Tuning a minibinder against an LprI family protein

The target is a protein of the LprI lysozyme inhibitor family, from Burkholderiales. The site on it is mostly helical, with a patch of nonpolar side chains bordered by charged ones, many of them lysines and arginines.

Target sequence: MTLETAQCGAYSQAGMKYCLVMKVDESRVSLKKAEMNVIAVIKKWDEDNKYIRASQAMLAASNKEFVKYREAQCEFSASLSGGGAGNAHEMGRLACIAELNTRRVEQLRNAVSDLPLK

The starting minibinder has 64 residues: SSALERRLEEAINELIQLMEEYERAEDSGDSDEEEIQAISEQIARIKKKVERLFERDQRESAAS

All the structures and binding outcomes here are computed predictions, and none has been measured in an experiment.

At the start, the binder's first helix lays I12, L15 and I16 against target V21 and makes several salt bridges through its glutamates. The second helix rests V50 and F54 on target Y18. Each step applies one or two swaps to the best design so far and is compared with it.

The first step, I12A, leaves computed binding about the same. Binder I12 lies against target K17, Y18 and V21, whereas alanine only grazes K17 and V21. New contacts, from binder L8 to target A14 and binder Q58 to target Y11, may make up the difference. The swap is not kept.

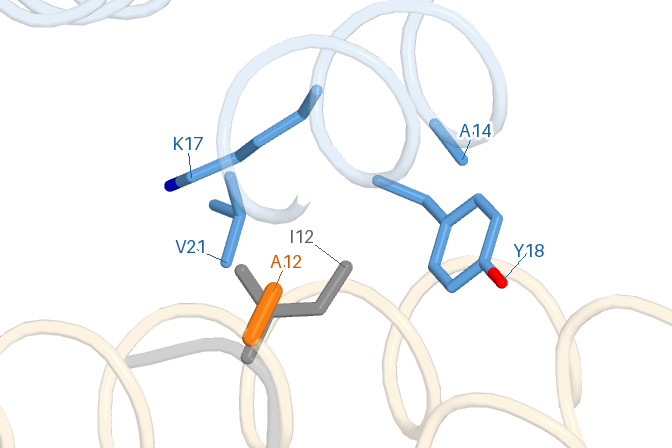
I12A beside target A14, K17, Y18 and V21, with the old side chain gray, the new one orange and target residues blue. These views use one predicted model apiece and draw its polar contacts as dashes; the description keeps to bonds found in a majority of the models.

With L8R/I12G, computed binding goes down. Binder L8 starts with only a faint contact to target A14, and glycine removes the side chain at position 12 altogether. Glycine could loosen the helix, but the binder can no longer be placed reliably on the target, so no contacts are available to explain the drop.

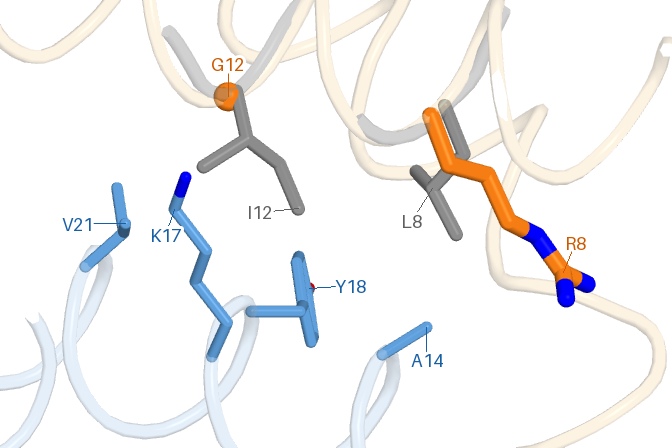
L8R/I12G with target A14, K17, Y18 and V21.

E23D sends computed binding sharply up. The glutamate, on the binder's first helix, forms a salt bridge with target R70. Aspartate, one carbon shorter, bridges both R28 and R70, and binder K47 also gains contact with target M22. The shorter, less flexible acid probably fits better beside these arginines. This becomes the best design so far.

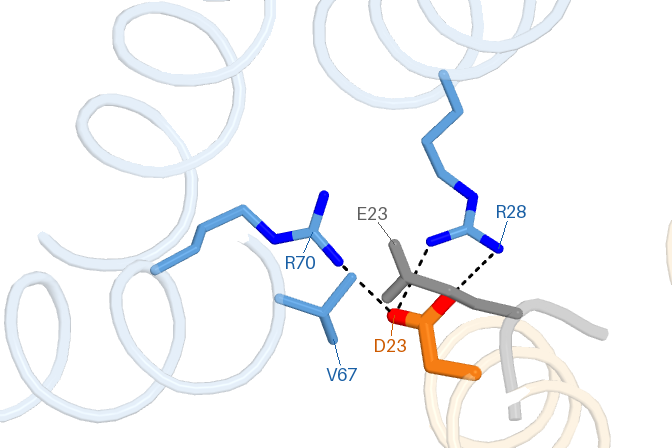
E23D with target R28, V67 and R70.

Computed binding falls steeply with L15I/F54I. Binder position 15 goes from resting on target V21 to skimming it, while position 54 keeps target Y18 but loses Y11. Some new contacts form, but binder I12, I16 and M19 each lose one. Both swaps keep the side chains nonpolar, which points to shape as the problem, though their effects cannot be separated.

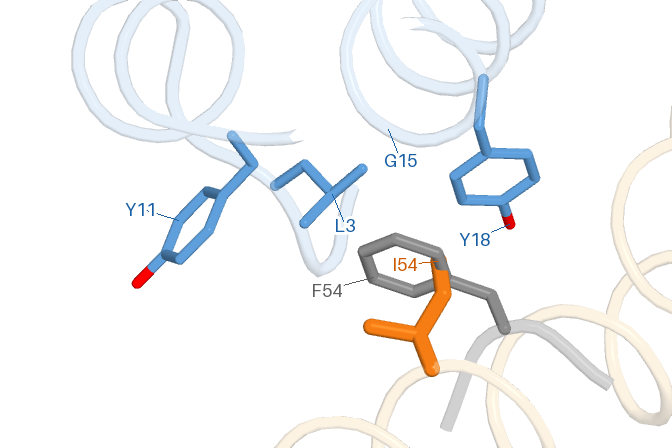
F54I with target L3, Y11, G15 and Y18.

Next is I16Q, and computed binding goes far down. Binder I16 sits against target V21 and L94. Glutamine keeps V21 and hydrogen bonds to target K17 and E90, but gives up L94, and the salt bridges to target K17 and R28 disappear. The new polar contacts seem a poor substitute for a nonpolar fit here.

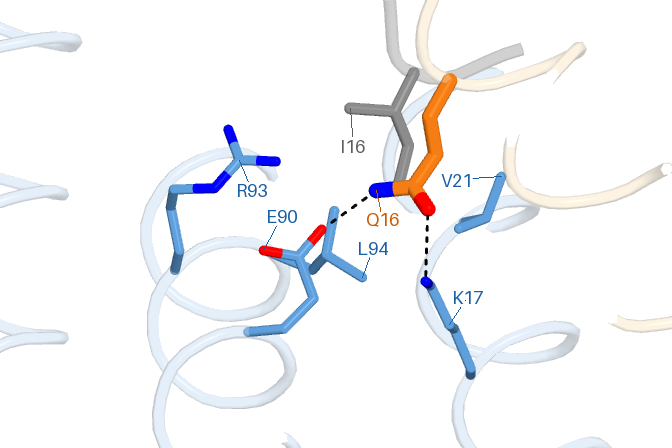
I16Q among target K17, V21, E90, R93 and L94.

N13M/D23E lowers computed binding. Methionine cannot make the hydrogen bond from binder N13 to target K17, and binder E9 loses its salt bridge to that lysine too. Glutamate at position 23 touches target V67 but bridges only R70. The result fits the earlier preference for aspartate, although N13M may contribute.

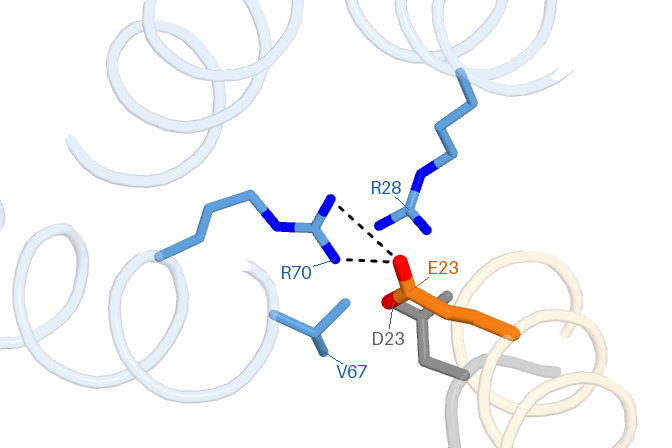
D23E with target R28, V67 and R70.

After E9W, computed binding drops a long way. The binder trades its salt bridge with target K17 for a large ring spread over target Q13, A14, K17 and N87. Touching more residues does not help, perhaps because tryptophan is too bulky for this partly polar spot.

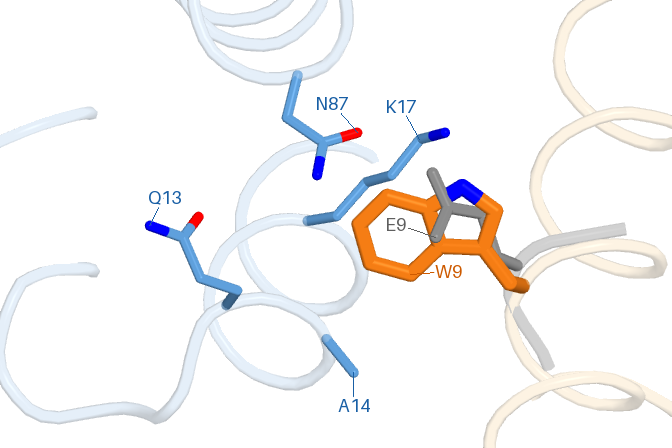
E9W against target Q13, A14, K17 and N87.

The pair M19S/D27M takes computed binding down. Binder M19 lies along target D25 and R28, with a backbone hydrogen bond to R28, while serine makes no lasting contact. At position 27, methionine settles on target V67 and K68, where aspartate only brushed K64 and K68. That gain plausibly fails to cover the loss at position 19.

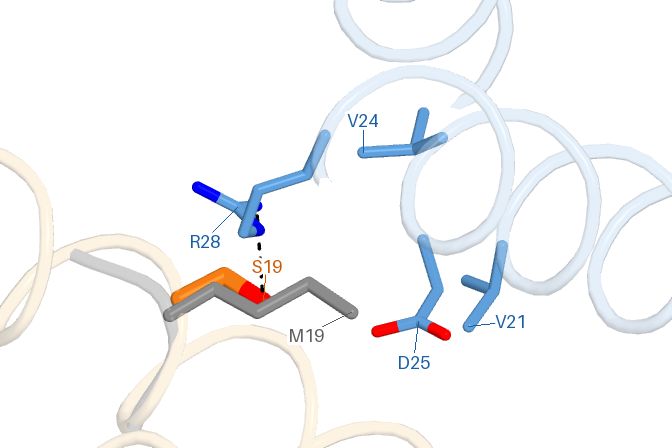
M19S with target V21, V24, D25 and R28.

M19E/D23W brings a large fall in computed binding. Glutamate at binder position 19 puts a negative charge near target D25, and tryptophan at 23 leans on target R28 in place of two salt bridges. Binder E26 also loses its bridge to target K32. Repulsion and lost charge pairing could both be responsible.

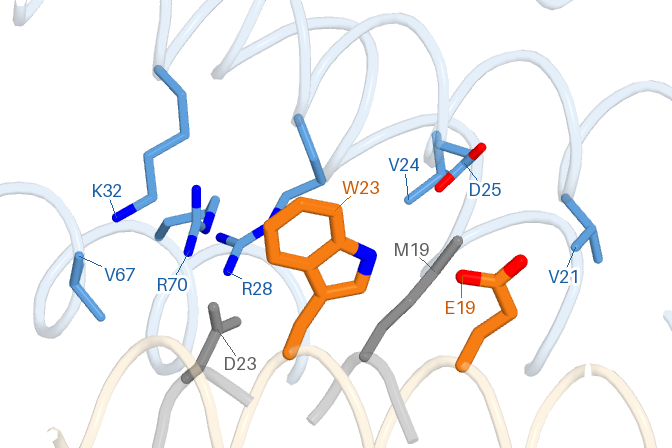
M19E/D23W with target V21, V24, D25, R28, K32, V67 and R70.

With E9L/E20D, computed binding goes up. Leucine at binder position 9 gives up the salt bridge to target K17 and rests on target A14, which binder E5 now contacts too. Aspartate at 20 keeps the bridge to target R93 with a shorter side chain. Leucine may suit the small nonpolar alanine, but either swap could account for the gain. Both join E23D in the best design so far.

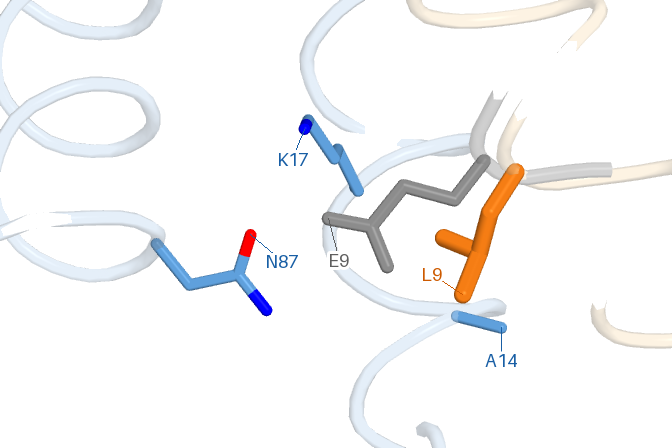
E9L with target A14, K17 and N87.

M19L makes little difference to computed binding. Methionine touches target V21, D25 and R28, and leucine touches V24 and D25, apparently an adequate replacement. Binder D23 loses its bridge to target R28 while binder Y22 moves against that arginine, so this bridge seems dispensable in some settings. Methionine stays.

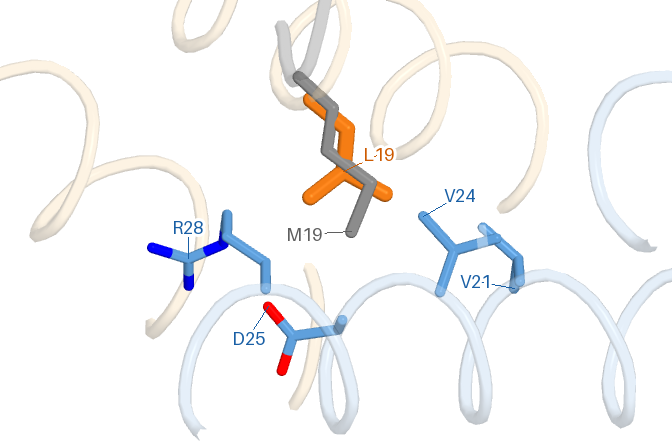
M19L with target V21, V24, D25 and R28.

Computed binding holds steady with S61R, near the end of the binder's second helix. Serine has no stable contact with the target, and arginine only just reaches target S12, probably too lightly to matter. The swap is set aside.

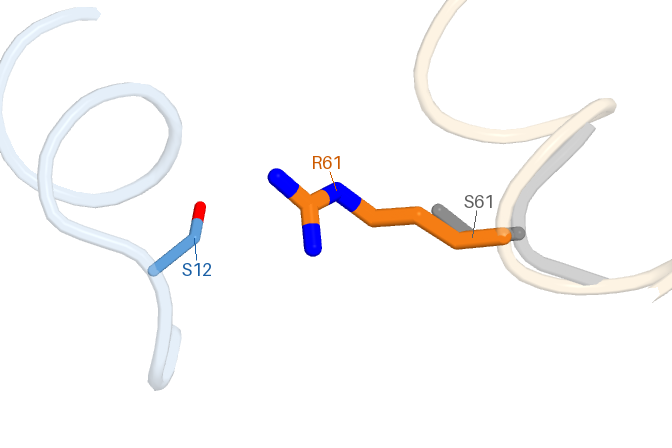
S61R near target S12.

Combining the two as M19L/S61R again leaves computed binding about level. Leucine lies on target V24, D25 and R28, arginine grazes target S12, and binder D23 once more loses its R28 bridge. The two neutral swaps show no joint benefit and are not carried forward.

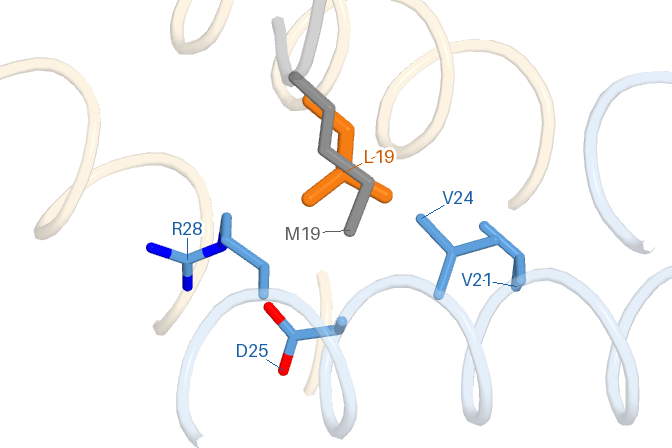
M19L, from the paired swap, with target V21, V24, D25 and R28.

E5M/M19F produces no clear change in computed binding. Binder position 5 touches target A14 with either side chain. Phenylalanine at 19 covers target V24, D25 and R28, much of the surface that methionine uses, which suggests that several sizable nonpolar residues can serve there. Neither swap is kept.

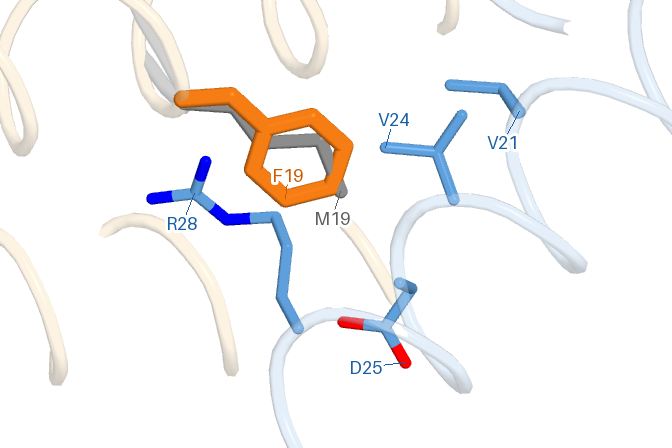
M19F with target V21, V24, D25 and R28.

Y22R moves computed binding down. The binder's tyrosine only skims target R28 and K32, while arginine forms a salt bridge with target D25. Contacts rearrange along the first helix, with some gained, but binder E5, I12 and M19 lose target A14, V21 and R28, respectively. That shift, or a positive charge near target R28 and K32, may outweigh the new bridge.

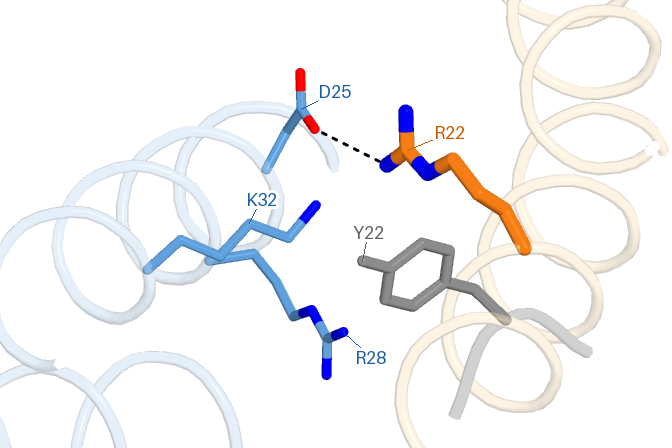
Y22R with target D25, R28 and K32.

With Q17A, computed binding is essentially unchanged. Neither glutamine nor alanine at this position on the binder's first helix keeps any contact with the target, and the best design so far stands.

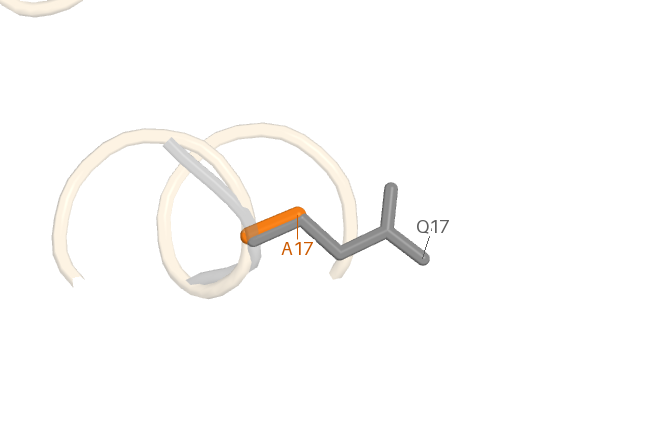
Q17A, with no target residue close enough to be drawn.

The best design overall carries E9L/E20D/E23D, and its computed binding is far above that of the start, with a confidently predicted interface.

Final sequence: SSALERRLLEAINELIQLMDEYDRAEDSGDSDEEEIQAISEQIARIKKKVERLFERDQRESAAS

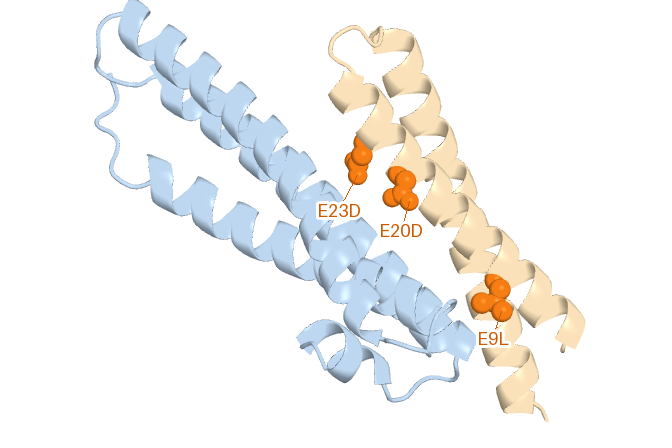
The final complex, with the target pale blue, the binder pale orange and the side chains changed by E9L/E20D/E23D as orange spheres.

For this target, the predictions favor a nonpolar center edged with acids. Binder I12, L15 and I16 gather around target V21, with I16 also reaching L94, while binder V50 and F54 cover target Y18. Position 16 does much better with isoleucine than glutamine, whereas position 12 tolerates alanine. Position 19 accepts methionine, leucine or phenylalanine, and the best design has leucine at 9, against target A14.

Among the charges, the clearest preference is for aspartate at binder position 23, beside target R28 and R70. The favored design also pairs binder D20, E26 and K47 with target R93, K32 and D25, respectively, and keeps the hydrogen bond from binder N13 to target K17.

The predictions argue against tryptophan at binder position 9, glutamine at 16 and arginine at 22, even though each makes new contacts. Glycine at 12, serine or glutamate at 19, tryptophan at 23 and isoleucine at 15 and 54 also look worth avoiding, though that evidence comes only from paired swaps.